Engineer: The target is the UPF0212 protein MMP1509 from Methanococcus maripaludis: MGNYHVTLQASYIAKNVEDVEDAIGVAISQIGKLLNKGSLDYVDIDVGLTICPKCGEPIDCVLVVAKTAIVGILLSMKVFNAESPEHAVRIAKSSIGRALKDIPLEDVDVVEI

The starting design is a 63-residue minibinder: DKEIIRAVKRLRKKYASAPNPAKGTFEMIDQLMYYYEQLPDSEELKKLILEFIDDLEEMWKNQ

Predicted structure:
């Protein structure tokens, strides 16, 4: 049995947004609302990072075309008394997946704490 | 112009038939950002990307 910090990737599609900042705000707010409805308000929400194709520096993982955006999101939570890191991932995916039904999840990191 | 359009069409096809809809979505976003930056004023590319996003949204609903 162990305690783990699990990080998942999600992607969120935002409609009727004006720019990158607006898209990020909508995505975080809507995901936070869904998590709170599922009693998961302790899950941390961050915008994902990618590499700028022009300069090679980290930038937010967000694309805005016209008024539609796709936003890369990182979701992290602690899982207590899991049998293994793999078990902790299954718990996190199951819990968050129930709250975020139409948002696919991919695990990216598991660290024992 | 046509190379970028073909590249995005290939990417759309790849993700339309992917067995795991969650896998590689950050890489997908990164690739779309790269292609869109090449032709930001192309109405054809904008339309194609918006259609691709619609495909993803529908696919994700059916999982």
């Amino acid at each position: 049995m162990g305690n783990y910090h699990v990080t998942l990737q999600a992607s969120y599609i935002a409609k009727n947004v004006e720019d990158v900042e607006d898209a990020i705000g909508v995505a975080i707010s809507q995901i936070g609302k869904l998590l709170n409805k599922g009693s998961l308000d302790y899950v941390d929400i961050d915008v994902g990072l990618t590499i700028c194709p022009k300069c090679g520096e980290p930038i937010d993982c967000v694309l805005v075309v016209a008024k539609t955006a796709i936003v890369g999101i990182l979701l992290s939570m602690k899982v207590f008394n899991a049998e293994s890191p793999e078990h902790a991932v299954r718990i996190a995916k199951s819990s968050i997946g129930r709250a975020l039904k139409d948002i696919p999840l991919e695990d990216v990191d598991v660290v024992e704490i | 112009d046509k190379e970028i359009i073909r590249a995005v069409k290939r990417l759309r096809k790849k993700y339309a038939s992917a067995p795991n809809p969650a896998k590689g979505t950050f890489e997908m976003i990164d690739q779309l950002m790269y292609y869109y930056e090449q032709l930001p004023d192309s109405e054809e590319l904008k339309k194609l990307i918006l259609e691709f996003i619609d495909d993803l949204e529908e696919m994700w609903k059916n999982q």

Where do they meet?

Analyst: Mostly on the target's strands. Binder helix 2 lies against target residues including Q9, T50, C61, L63 and I70, while helix 3 covers target I13, K15, V65 and T68. The loop before helix 2 reaches target P104 through E106. Every structure and binding outcome here is a prediction, with no measurement behind it.

Engineer: With the start as the reference, what does G24K do? This loop glycine hydrogen-bonds through its backbone to target E106.

Analyst: It is expected to hurt slightly. Lysine keeps the backbone bond but forms no salt bridge with E106. Elsewhere, binder M33 and I49 lose contact with target I59 and V65, respectively, which may account for the cost. Glycine stays.

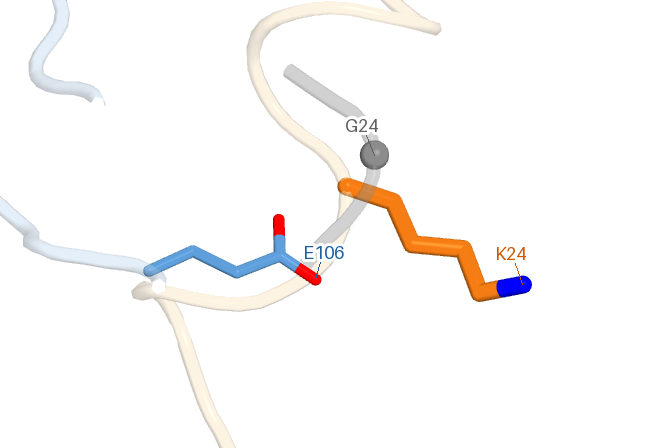
G24K beside target E106, with the old side chain gray, the new one orange and target residues blue. In every panel, a dashed line is a polar contact in that particular model; a bond that most other predictions lack is treated as absent in the text.

Engineer: In helix 3, binder I49 rests against target V65. How about I49L?

Analyst: No real difference is expected, so the reference stands. Leucine also meets V65, and its similar size and hydrophobicity probably make it an even trade.

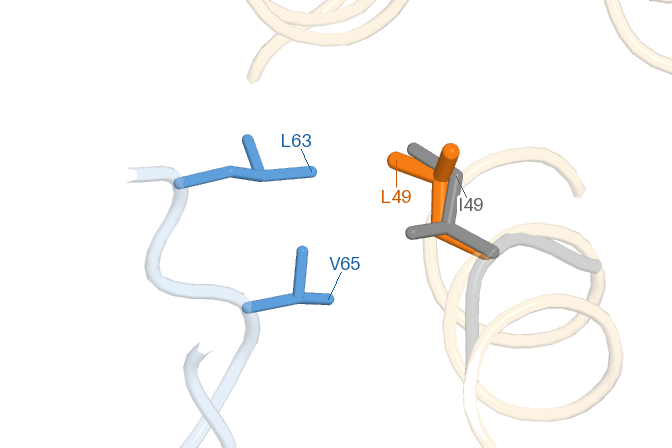
I49L with target L63 and V65.

Engineer: Further along that helix, E57 touches target I13 and forms a salt bridge with target K15. What happens with E57W?

Analyst: That change is expected to hurt badly and is dropped. The variant cannot be placed reliably on the target, so its contacts are unknown. Plausibly the loss of the charge pair, the bulk of tryptophan, or both are responsible.

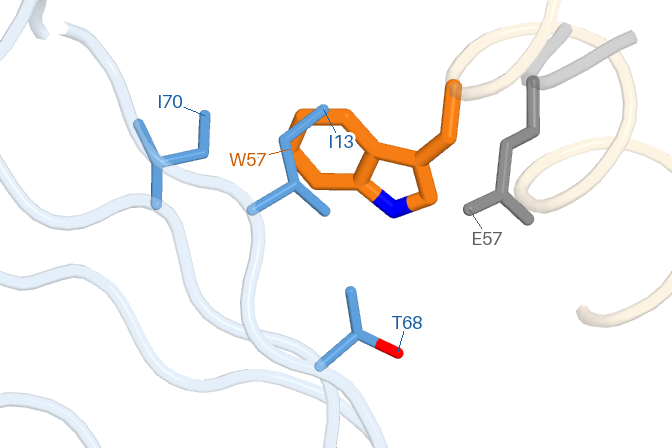
E57W near target I13, T68 and I70, with the old binder overlaid on the new pose.

Engineer: And I29Q, in helix 2, where isoleucine sits against target C61 and I70?

Analyst: Predicted binding holds level, and isoleucine remains. Glutamine touches both residues and hydrogen-bonds to their backbones. Those bonds may just repay the cost of putting a polar group there.

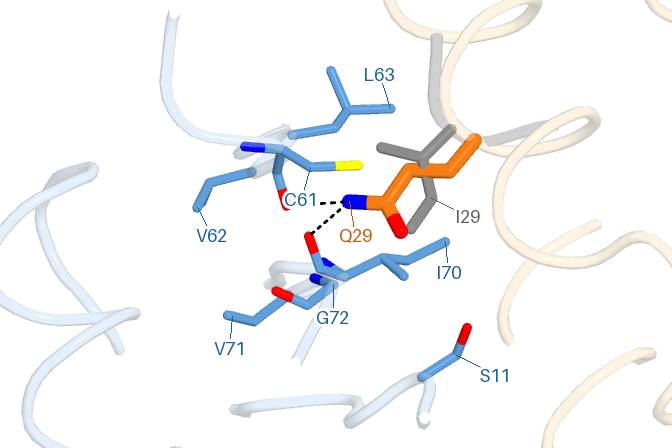
I29Q among target residues including C61, L63 and I70.

Engineer: Binder L50, in helix 3, contacts target V65 and T68. What does L50Y do?

Analyst: Tyrosine is expected to hurt and is not kept. It holds on to T68 but loses V65, suggesting that the long ring fits this spot less well than leucine.

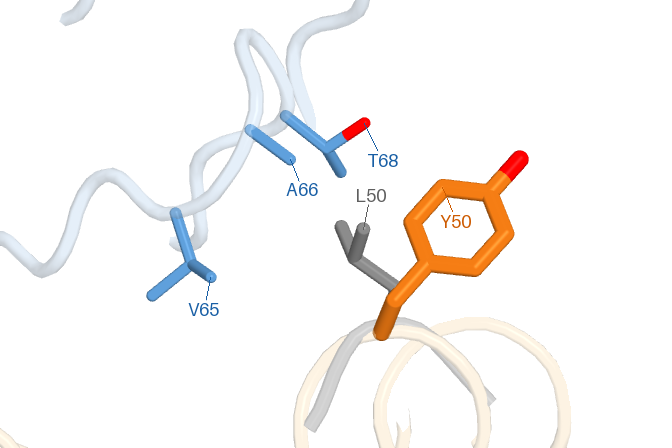
L50Y with target V65, A66 and T68.

Engineer: What if L50F replaces that same leucine against V65 and T68?

Analyst: This is expected to hurt too. Phenylalanine keeps target V65 but loses T68. Neither ring reaches both, so the smaller, branched leucine probably matches the surface better, and it stays.

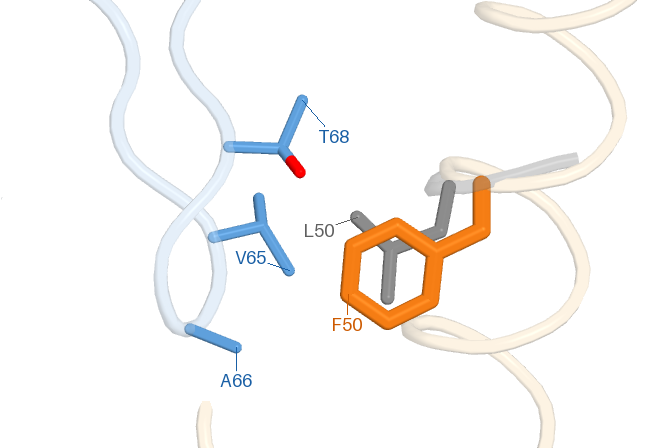
L50F with target V65, A66 and T68.

Engineer: In helix 2, binder Y34 leans on target P53. How does Y34I fare?

Analyst: It is expected to neither help nor hurt, leaving the reference unchanged. Isoleucine still meets P53, so this contact seems to need neither a ring nor a hydroxyl.

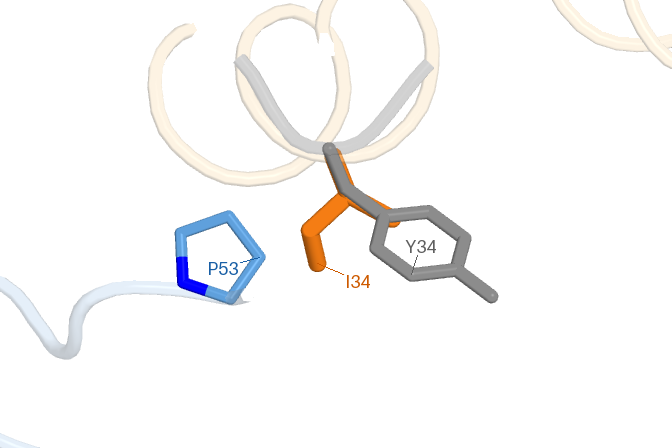
Y34I beside target P53.

Engineer: At the start of that helix, T25 hydrogen-bonds to target S11. What about T25H?

Analyst: The prediction is about the same, and histidine is not adopted. It also bonds to S11, apparently filling threonine's role despite its size.

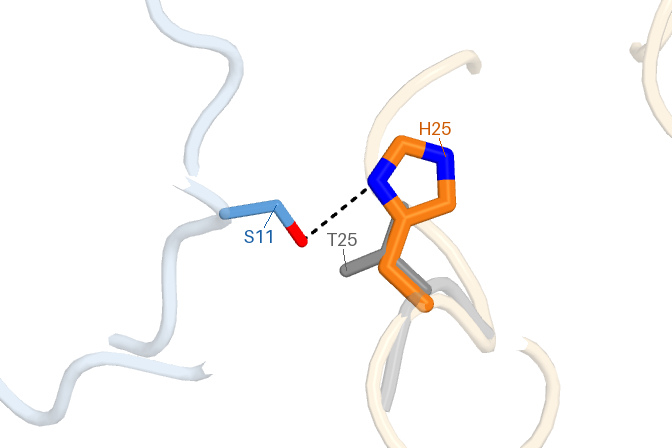
T25H beside target S11.

Engineer: Binder D30, also in helix 2, hydrogen-bonds to target T50. What comes of D30N?

Analyst: It is expected to help, and this variant becomes the reference. Asparagine keeps the T50 bond and also bonds to the backbone of target I51. Its amide can donate hydrogen bonds, which a charged aspartate side chain cannot, and that may suit an exposed stretch of backbone. Binder P21 also comes into contact with target P104, and binder A22 with target E106.

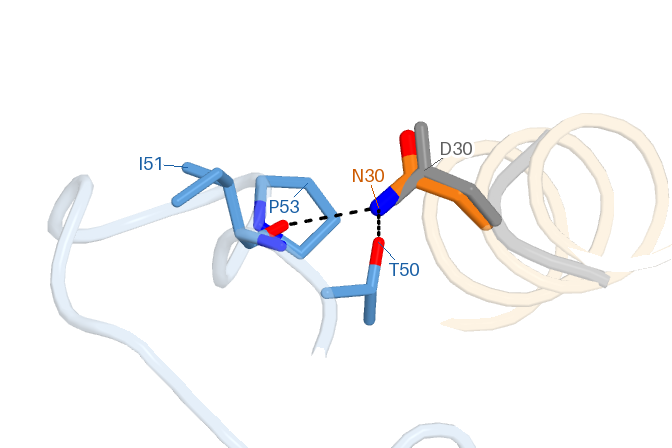
D30N with target T50, I51 and P53.

Engineer: Take that loop proline, now against target P104. What does P21I do?

Analyst: Little effect is expected, so proline stays. Isoleucine only grazes P104, which suggests that close packing from this position matters little.

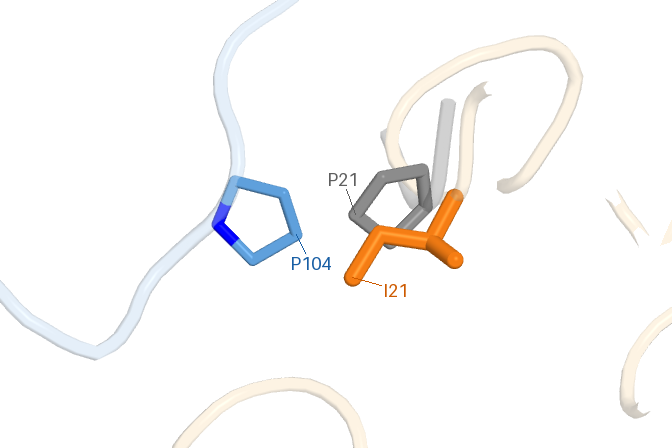
P21I beside target P104.

Engineer: Back to binder T25 and its hydrogen bond to target S11. What about T25N?

Analyst: This change is expected to help slightly, and it joins D30N in the reference. Yet in this model asparagine makes only glancing contact with target S11, P104 and E106. Binder M33 regains target V62 while some loop contacts disappear, so the contacts do not clearly explain the gain.

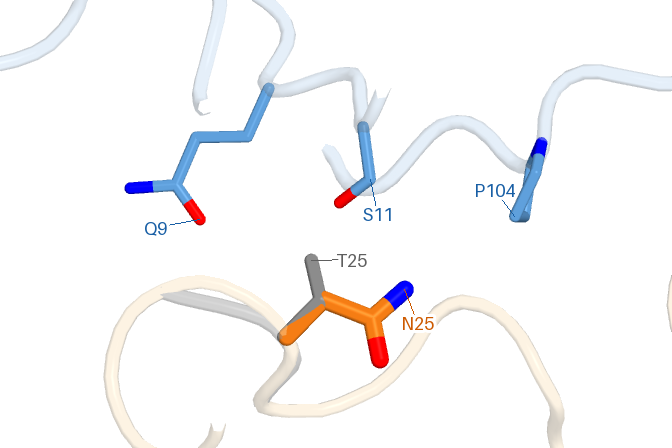
T25N with target Q9, S11 and P104.

Engineer: I49E puts a charge where the binder's isoleucine meets target V65. What follows?

Analyst: Expected binding hardly moves, and isoleucine is retained. Glutamate merely brushes target L63 and V65. Together with the leucine variant, this suggests that position 49 contributes little.

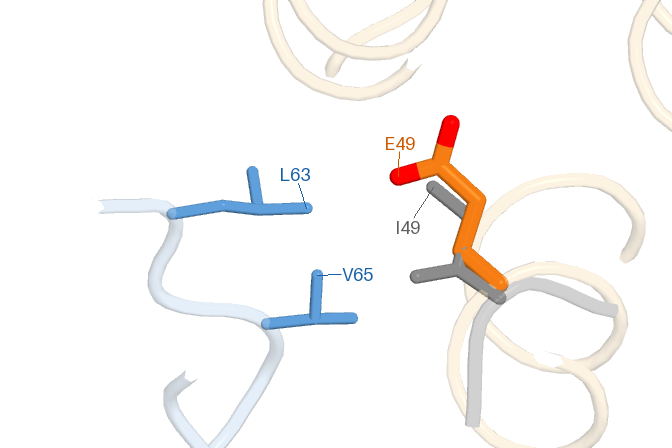
I49E with target L63 and V65.

Engineer: Binder N30 lies against target T50 and hydrogen-bonds to it and to the I51 backbone. How does N30H compare?

Analyst: The two are predicted to be about equal, so asparagine stays. Histidine preserves those bonds and rests against I51. Like asparagine, it can both donate and accept hydrogen bonds, which may be what this site favors.

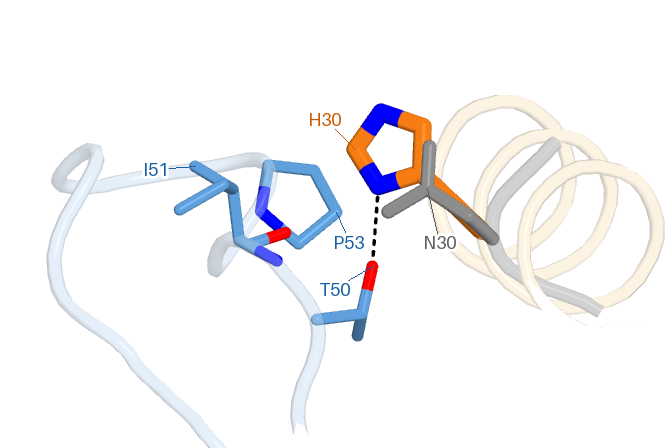
N30H with target T50, I51 and P53.

Engineer: In helix 2, binder M33 reaches target T50, I59, V62 and L63. And M33I?

Analyst: It is expected to be roughly neutral and is not carried forward. The shorter isoleucine keeps V62 and L63 but gives up T50 and I59. The remaining hydrophobic contact may be enough.

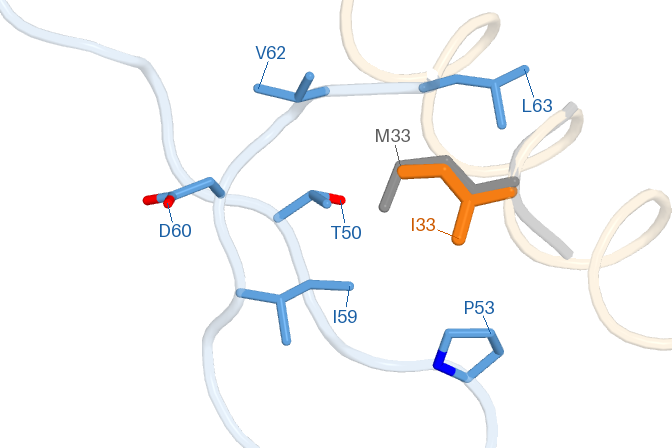
M33I among target residues including T50, I59, V62 and L63.

Engineer: Near the end of helix 3, binder W60 covers target S11, I13 and P104. What does W60F do?

Analyst: Phenylalanine is expected to help a little, making this variant the reference. It covers the same residues with a smaller ring. Binder N20 gains hydrogen bonds to target E106 and the L105 backbone, although binder G24 loses its bond to E106 and binder E37 its salt bridge to target K54. The smaller ring may let the loop settle differently.

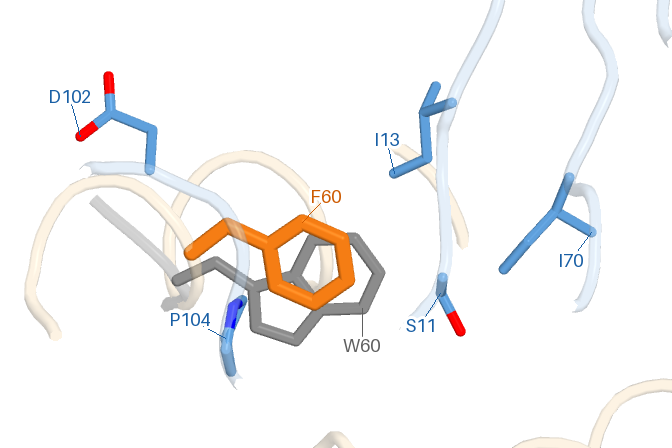
W60F among target residues including S11, I13 and P104.

Engineer: In that loop, binder A22 touches target P104 and L105, and its backbone bonds to target Q9. What about A22G?

Analyst: Removing the methyl group is expected to hurt slightly, so alanine stays. Glycine only skims target P104, L105 and E106, and the Q9 bond disappears along with those from binder N20. Less packing and a more flexible loop are likely reasons.

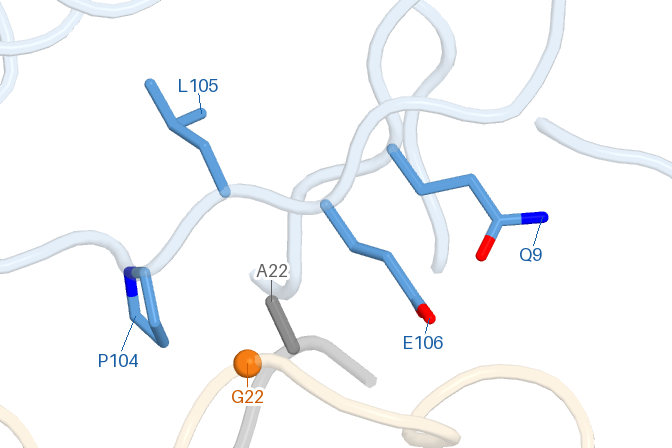
A22G with target Q9, P104, L105 and E106.

Engineer: Which design comes out best overall?

Analyst: The one carrying T25N, D30N and W60F: DKEIIRAVKRLRKKYASAPNPAKGNFEMINQLMYYYEQLPDSEELKKLILEFIDDLEEMFKNQ

Together, these changes are expected to help greatly relative to the start, and the interface is predicted with confidence. In this model, binder N25 hydrogen-bonds to target Q9, S11 and the A10 backbone, bonds it lacks when first introduced.

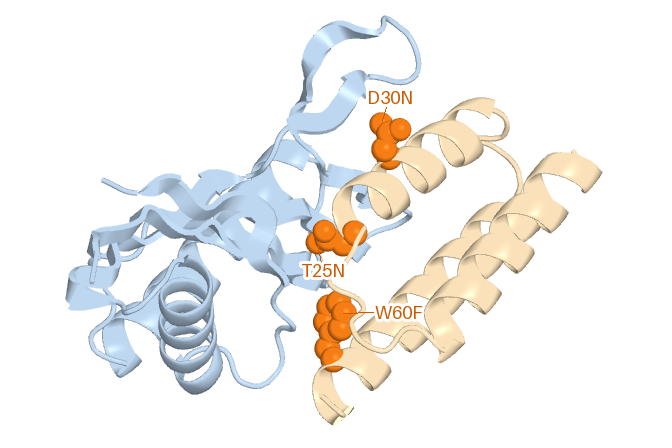
The whole final complex, with the target pale blue, the binder pale orange and the side chains changed by T25N, D30N and W60F as orange spheres.

Engineer: So what does this target want from a binder?

Analyst: The predictions favor a largely hydrophobic face on helices 2 and 3, with polar groups at particular spots. On helix 3, they favor leucine at 50 against target V65 and T68, glutamate at 57 beside target K15, and an aromatic ring at 60, with phenylalanine slightly ahead of tryptophan. On helix 2, they favor asparagine or histidine at 30 for bonding to target T50 and I51, and mildly prefer asparagine at 25. Binder F26 spreads across a broad patch including target Q9, C61 and L74, though no variant tests it.

Binder positions 21, 29, 33, 34 and 49 tolerate the changes tried, without a predicted gain. The predictions argue most strongly against tryptophan at 57, plainly against tyrosine or phenylalanine at 50, and mildly against glycine at 22 or lysine at 24.